Side-chain edits to a minibinder against a universal stress protein

The target was a universal stress protein from a Dehalococcoidia bacterium: MAASSEQVFVVPLSTTPATLHALAVAGEAARHRRATILATYVVEVSREYPVDADLDMESRRGELVLRKAEQIATEGNFSIEADLLQARSAGRAILDEATRRGASVIVIGVPAADYGSLNLGRTAEYILRKAPCEVWLIREEGAPR

The starting design was a minibinder of 78 residues: RPVLALRATANGIIVRFTFSGGEEDEVEELDDEELEERVRELFEEASENLPEDLDPEEEFAFILDLARAAYKAILAAR

Co-folded model of the target and the binder:
């Protein structure tokens, strides 16, 4: 393990395209800071199951998202560390990961607003309430013109 | 406590909230008009680097909505 003053950015990922967009923006910004990017996908486990249940379909979905994240990193000439986590609450898991890794930034992708109003979602709101570090909110780029 | 900032990138504007452990970064409770004024100031500065294919008025409106939603969530924790 190398001792380093390198910053850590946590980028929570989901099947929502906004999170992969947020990863791309974070990668661009991180170059100027020499940051390690943790691309983290959390499988939320319903109370009906043990938290360590084998959720094969959900895990495969997460792995596909993480594979897309690796492609984005390659195309953007930055590196990521990909994590697949399983937890009762994605927001709590992301905060625990950020604390454990000493993250300096959590980067949240926000879907384009539907008609009338913007909803951040439970995970983003939880992170904003409790974050131990800087939070970036990055709106999803809509379809290109 | 959070300090609001904006940063332009090639892909749009990042809305940043910096949380510090110190009380020097106290965030005033801003009403809706005060928040809009703060966001407008930050946006005017950041938008100088906004990609030309983005509509500044649409970007400002979305960034303001984003800031409002985030501010509401942050203040609810108090």
């Amino acid at each position: 393990m190398a001792a380093s003053s390198e910053q850590v950015f946590v980028v929570p990922l989901s099947t929502t395209p906004a999170t992969l967009h947020a990863l791309a923006v974070a990668g661009e910004a991180a170059r100027h800071r020499r940051a390690t990017i943790l691309a983290t996908y959390v499988v939320e486990v319903s109370r009906e199951y043990p938290v360590d249940a084998d959720l094969d379909m959900e895990s495969r979905r997460g792995e596909l998202v993480l594979r897309k994240a690796e492609q984005i990193a390659t195309e953007g000439n930055f590196s990521i560390e990909a994590d697949l986590l399983q937890a009762r609450s994605a927001g709590r898991a992301i905060l625990d990961e950020a604390t454990r890794r000493g993250a300096s930034v959590i980067v949240i992708g926000v879907p384009a607003a539907d008609y009338g109003s913007l909803n951040l979602g439970r995970t983003a709101e939880y992170i904003l309430r409790k974050a131990p570090c800087e939070v970036w909110l990055i709106r999803e780029e809509g379809a290109p013109r | 406590r959070p300090v609001l900032a904006l940063r332009a990138t090639a892909n749009g504007i990042i809305v940043r909230f910096t949380f510090s452990g110190g009380e020097e970064d106290e965030v005033e409770e801003l009403d809706d008009e005060e928040l809009e004024e703060r966001v407008r100031e930050l946006f005017e500065e950041a938008s100088e680097n906004l990609p030309e294919d983005l509509d500044p008025e649409e970007e400002f409106a979305f960034i303001l909505d984003l800031a409002r939603a985030a501010y509401k969530a942050i203040l609810a924790a108090r």

The site centred on a target strand running from E134 to R139. The binder's second strand paired with it through backbone hydrogen bonds, from V15 to target L137 and from F17 to target V135. On one side, binder I14 lay against target V25, W136 and I138. On the other, the binder's second helix covered target V110, L118, L120 and L128. All structures and binding effects described here were computed, and confirming them would take experiments. Each step edited the current lead, the best binder up to that point.

The first step combined S20D in a loop with K72R in the second helix, where neither original residue had steady contact with the target. Predicted affinity was about level, and the starting design remained the current lead. The new residues also stayed clear of the target, which probably explained the tie.

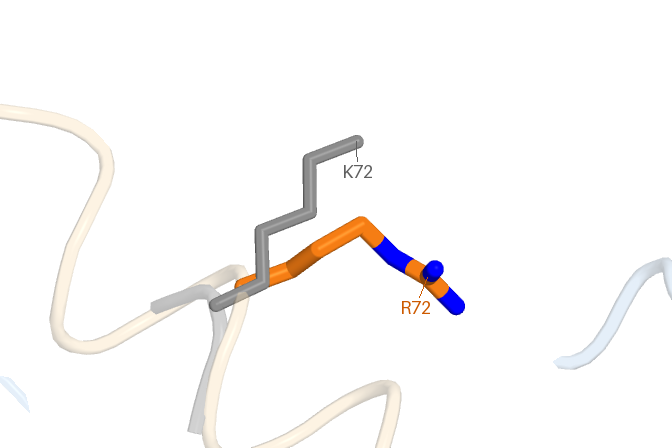
Binder edit K72R, with the old side chain gray and the new one orange; target residues, blue in the close-ups, were too distant to be drawn. The close-ups each come from a single predicted structure, whose polar contacts are dashed; only those that persist from model to model count as bonds in the text.

Step two made D65E and A73V in the same helix, where the aspartate had rested on target L118 and the alanine on target E125. With these edits, binding was expected to strengthen greatly, and both were carried forward. E65 added a hydrogen bond to the backbone of target L118, V73 reached target R129 as well as E125, and binder A10 and N11 gained hydrogen bonds to target E28. The slightly larger side chains may have closed gaps, but neither edit could be credited alone.

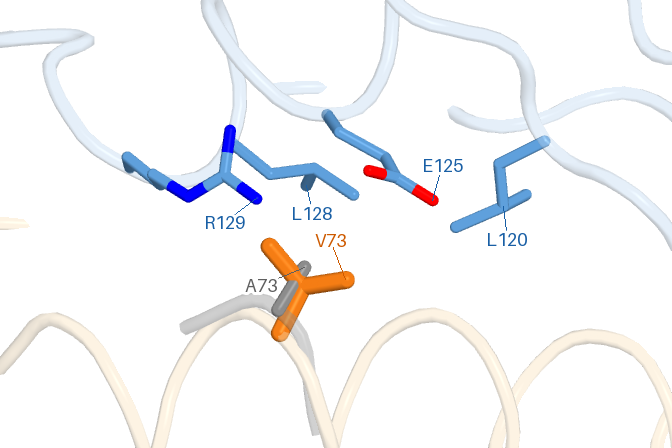
A73V with target L120, E125, L128 and R129.

Step three paired F19Y with L66M. Loop residue F19 had touched target V135, and helical L66 had sat among target V110, L118 and L137. In the modelled complex, the variant bound less favorably than the current lead and was dropped. Y19 added target A131 and a hydrogen bond to the L128 backbone, while M66 extended to target I138 and R139. These added contacts did not explain the loss.

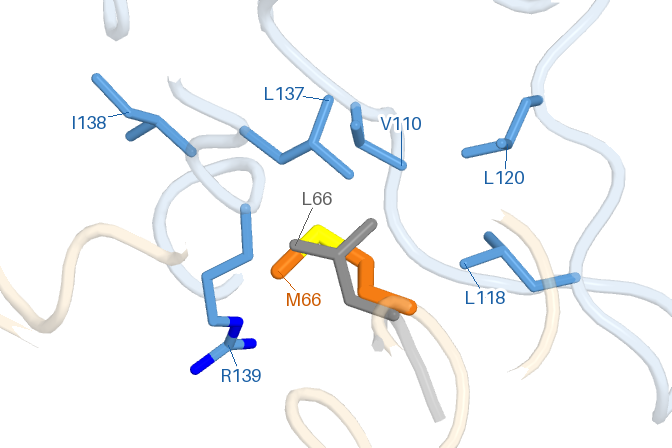
L66M with target V110, L118, L120, L137, I138 and R139.

Step four tried A10R and E65H. The backbone of loop residue A10 had hydrogen-bonded to target E28, and E65 had engaged target L118. The edits left predicted affinity about unchanged and were not kept. R10 formed a salt bridge with target E28 but approached the like-charged R31, and H65 only grazed target L118, so gains and losses may have cancelled.

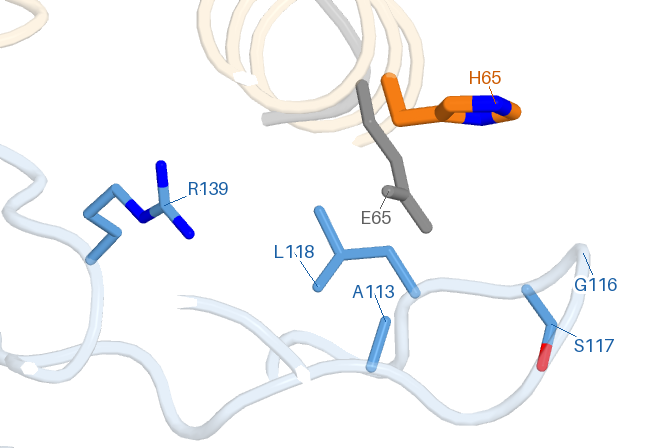
E65H with target A113, G116, S117, L118 and R139.

Step five introduced R7M in the first strand, where the arginine had lain against target A29 and near R33. The binder's computed hold was stronger, and the edit joined the current lead. M7 settled against target W136, and binder N11 gained contact with target V25. The likely benefit was trading repulsion between positive charges for nonpolar contact with an aromatic ring.

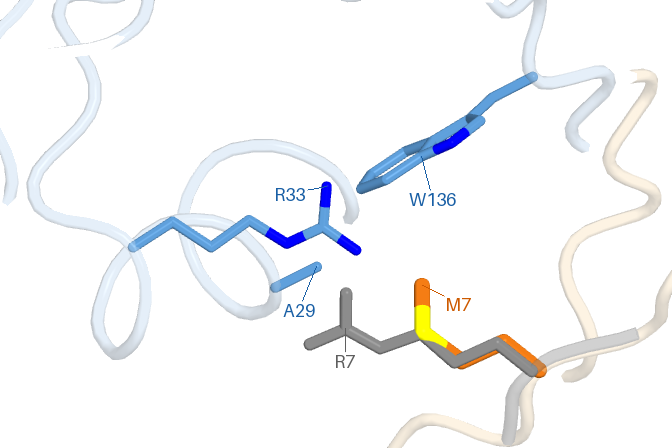
R7M with target A29, R33 and W136.

Step six combined N11D and F17Y. Loop residue N11 had touched target V25 and hydrogen-bonded to E28, while F17 had leaned on target L137 from the paired strand. The result was a predicted loss of affinity, and both were discarded. Y17 preserved the old contacts, whereas D11 lost its own and put a negative charge near target E28 and E141. Repulsion was a plausible cause, though it was not isolated.

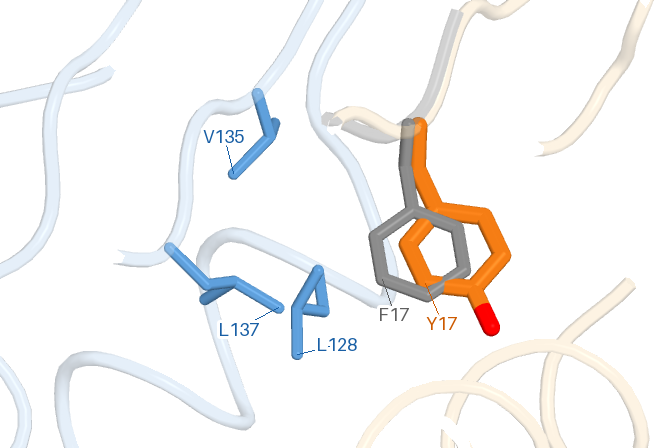
F17Y with target L128, V135 and L137.

Step seven applied F19Y alone, at the ring resting on target V135. Binding was expected to weaken, so F19 stayed. The tyrosine again reached target A131 and the L128 backbone, but binder R78 lost its hydrogen bonds to the backbone of target L128, R129 and A131. The hydroxyl had probably displaced the arginine.

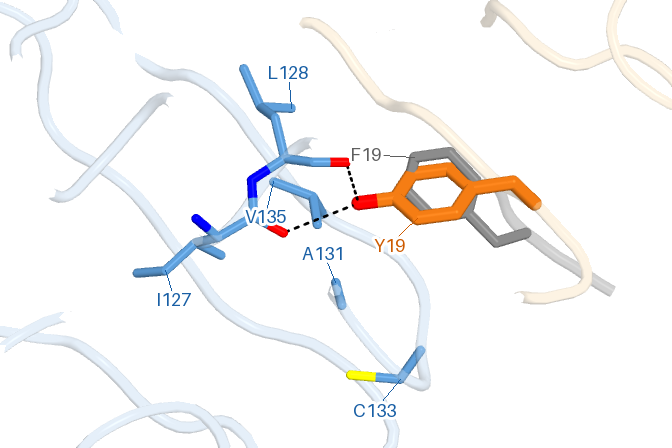
F19Y with target I127, L128, A131, C133 and V135.

Step eight made E65D and V73R. E65 had lain along target G116 and L118, bonding to the S117 and L118 backbone, and V73 had touched target E125. The modelled variant bound less favorably than the current lead and was set aside. R73 formed a salt bridge with target E125, but the shorter D65 scarcely reached L118 of the target loop. Either lost reach or added bulk could have outweighed the new charge pair.

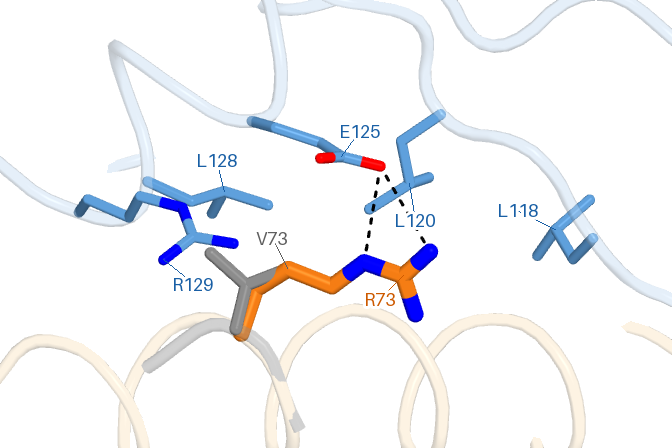
V73R with target L118, L120, E125, L128 and R129.

Step nine tested A70N, at a helix position in faint contact with target L120, L128 and L137. The edit sharply lowered predicted affinity and was rejected. The variant could not be placed reliably on the target, so its contacts were unknown. A larger, polar amide probably suited this space among leucines poorly.

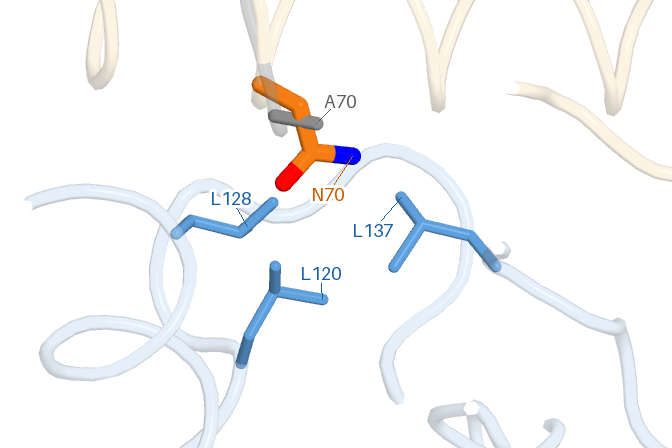
A70N with target L120, L128 and L137.

Step ten put A70M beside the same leucines and added A77L, where the helix met target R129. The computed hold was far weaker, and both alanines stayed. M70 touched target L137 and L77 still met R129, but binder F17, F19 and I74 lost their packing against target L137, V135 and L128, respectively. The extra bulk, from either edit or both, may have wedged the surfaces apart.

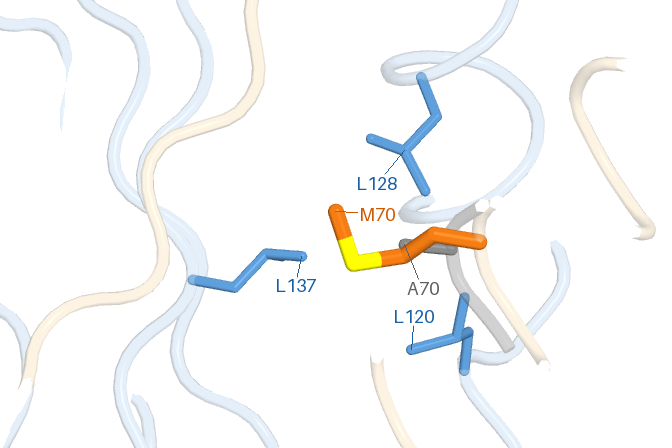
A70M with target L120, L128 and L137.

Step eleven combined I13Y and V73Y. I13, in the second strand, had only brushed target L137, and V73 had rested on target E125. A large loss of affinity was predicted, and neither was kept. Y13 made only glancing contacts, Y73 spread over target L120, E125 and L128, and binder N11 left target V25. The rings may have shifted the fit, but the contacts gave no clear explanation.

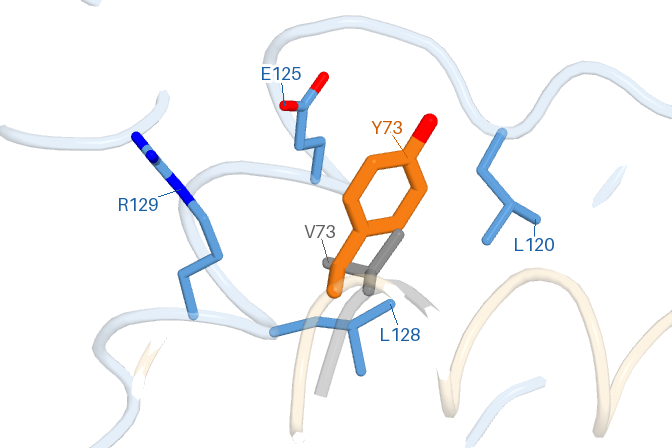
V73Y with target L120, E125, L128 and R129.

Step twelve made R78M at the binder's terminal residue, which had hydrogen-bonded to the backbone of target L128, R129 and A131. With methionine there, binding was expected to weaken, and the arginine was retained. M78 found no lasting contact, presumably because its side chain could not donate hydrogen bonds to the carbonyls at the end of the target helix.

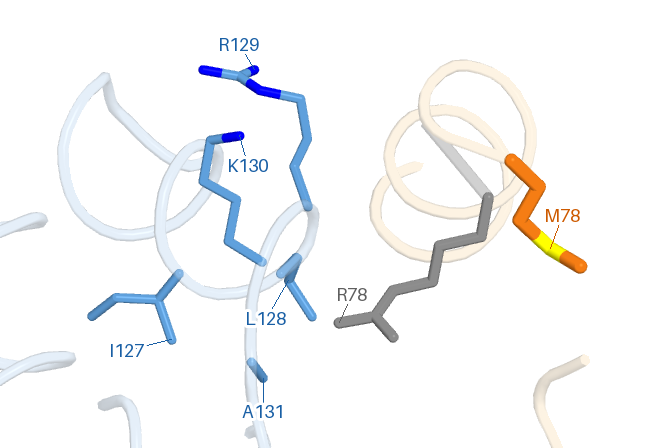
R78M with target I127, L128, R129, K130 and A131.

Step thirteen tried E65N, replacing the glutamate that had engaged the target loop from G116 to L118. In the model, the variant bound about as favorably as the current lead, which kept E65. N65 hydrogen-bonded to the backbone of target G116, suggesting that another polar link could serve and that the charge was dispensable.

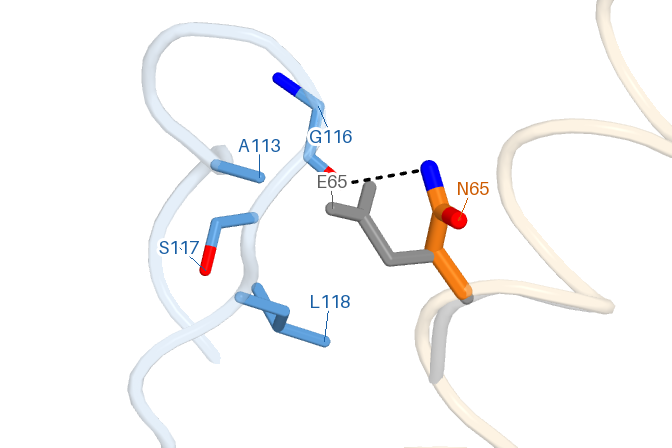
E65N with target A113, G116, S117 and L118.

Step fourteen brought I13F and F17W to the second strand, where I13 had grazed target L137 and F17 had packed against it. The pair lowered predicted affinity and was dropped. F13 remained marginal, and W17 kept the backbone bond to target V135 but lost the packing on L137. Binder N11 also lost target V25. Tryptophan may have fitted poorly, although its effect was not separated.

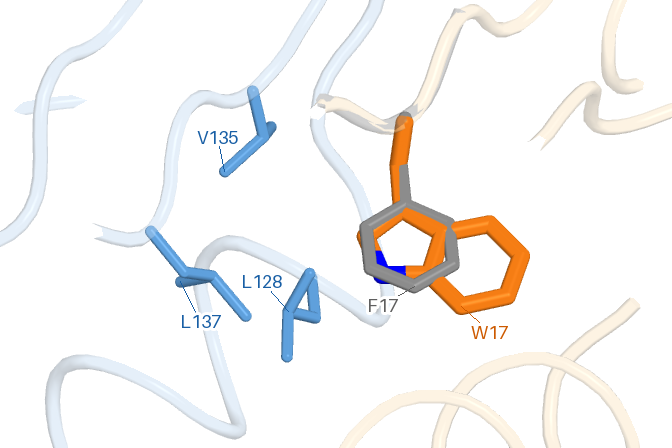
F17W with target L128, V135 and L137.

Step fifteen paired N11Y with F62I. N11 had contacted target V25 and E28, and helical F62 had lain against target R139. The variant's predicted hold was stronger, and it became the current lead. Y11 stretched across target H21, A24, V25 and E28, while I62 still met R139. Binder F19, L66 and V73 gained target C133, R139 and R129, respectively. Broader coverage of the target helix was a likely contributor, though F62I may also have helped.

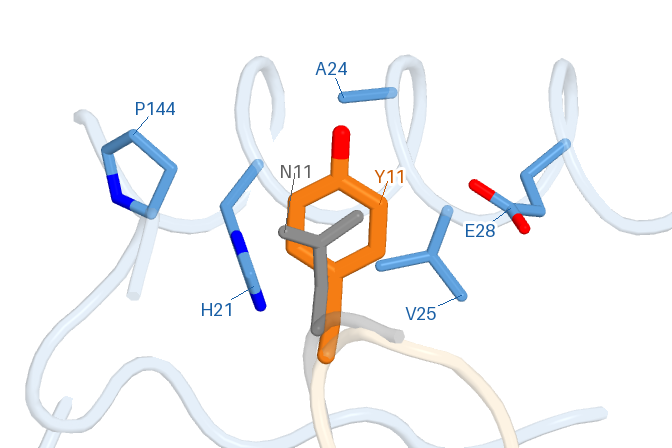
N11Y with target H21, A24, V25, E28 and P144.

Step sixteen made V15M and A77T. V15 had paired with the backbone of target L137, and A77 had touched target R129. Predicted affinity fell steeply, and both edits were discarded. No dependable arrangement of the complex emerged. Methionine may have crowded the strand pairing, or the branched threonine may have unsettled the helix.

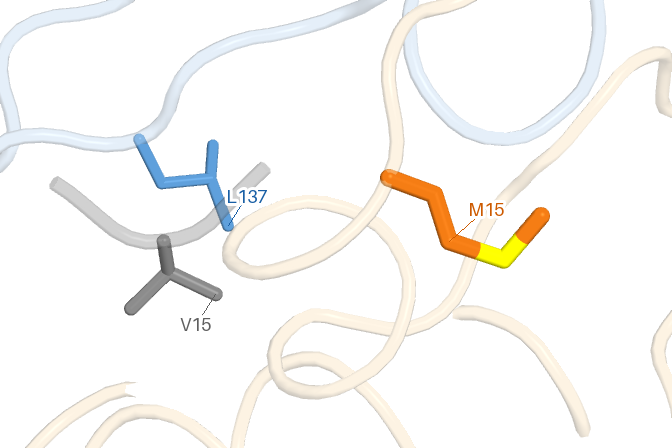
V15M with target L137, the variant laid onto the earlier design's pose.

Step seventeen combined E59Y and R78A. Helical E59 had no steady contact in the current lead, whereas R78 bonded to the target backbone. With these edits, binding was expected to weaken greatly, and neither was adopted. Y59 reached target E141, but A78 held nothing, binder Y11 lost target H21 and A24, and binder F19 lost target C133. Removing the arginine probably contributed, as it had in R78M.

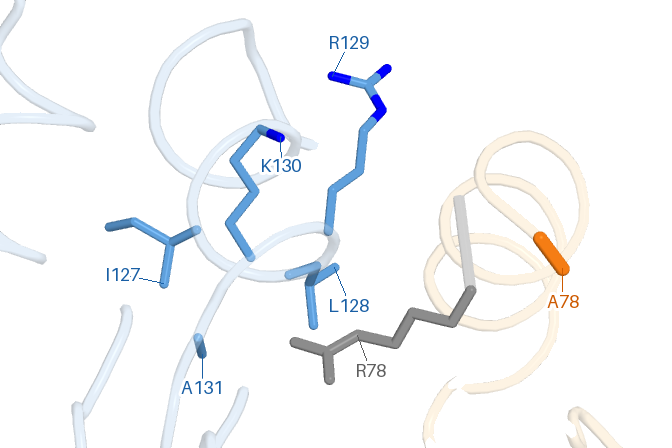
R78A with target I127, L128, R129, K130 and A131.

Step eighteen tried V15A and F19W. V15 had paired with target L137, and F19 had touched target C133 and V135. The modelled variant bound far less favorably, so the current lead stood. A15 kept the pairing and W19 added target A131 and E134, but binder R78 lost its bonds to target L128 and R129, and binder I14 left target V25. As with tyrosine, the larger ring may have crowded R78, though V15A could have shared the cost.

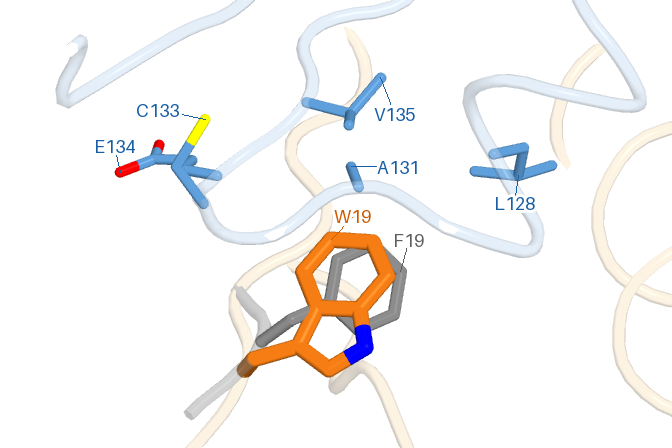
F19W with target L128, A131, C133, E134 and V135.

The best design came from step fifteen, carried R7M, N11Y, F62I, D65E and A73V, and was predicted to bind far better than the start, with a confidently modelled interface: RPVLALMATAYGIIVRFTFSGGEEDEVEELDDEELEERVRELFEEASENLPEDLDPEEEFAIILELARAAYKVILAAR

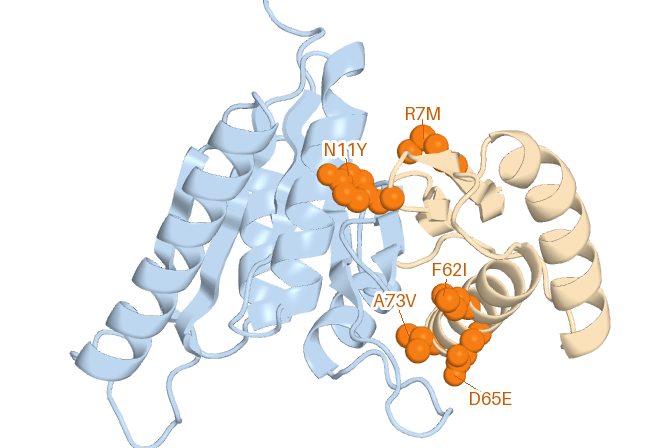
The final complex, with the target pale blue, the binder pale orange and side chains that differ from the start as orange spheres.

Against this target, the predictions favored a binder that paired with the exposed strand through V15 and F17 and covered both flanks. On one flank, they favored nonpolar M7 and I14 against target W136, beside a salt bridge from binder R16 to target E134, with aromatic Y11 (tested only together with I62) along the target helix. On the other, they favored compact nonpolar side chains at binder positions 66, 69, 70, 73, 74 and 77, and a polar residue at 65 able to reach the target loop's backbone. Binder position 78 was best served by arginine, with phenylalanine at 19 leaving it room. The predictions disfavored removing R78 or enlarging F19 or A70 and, on the weaker evidence of paired edits, an acid at binder position 11, replacements for V15, and bulkier residues at 13, 17 and 73.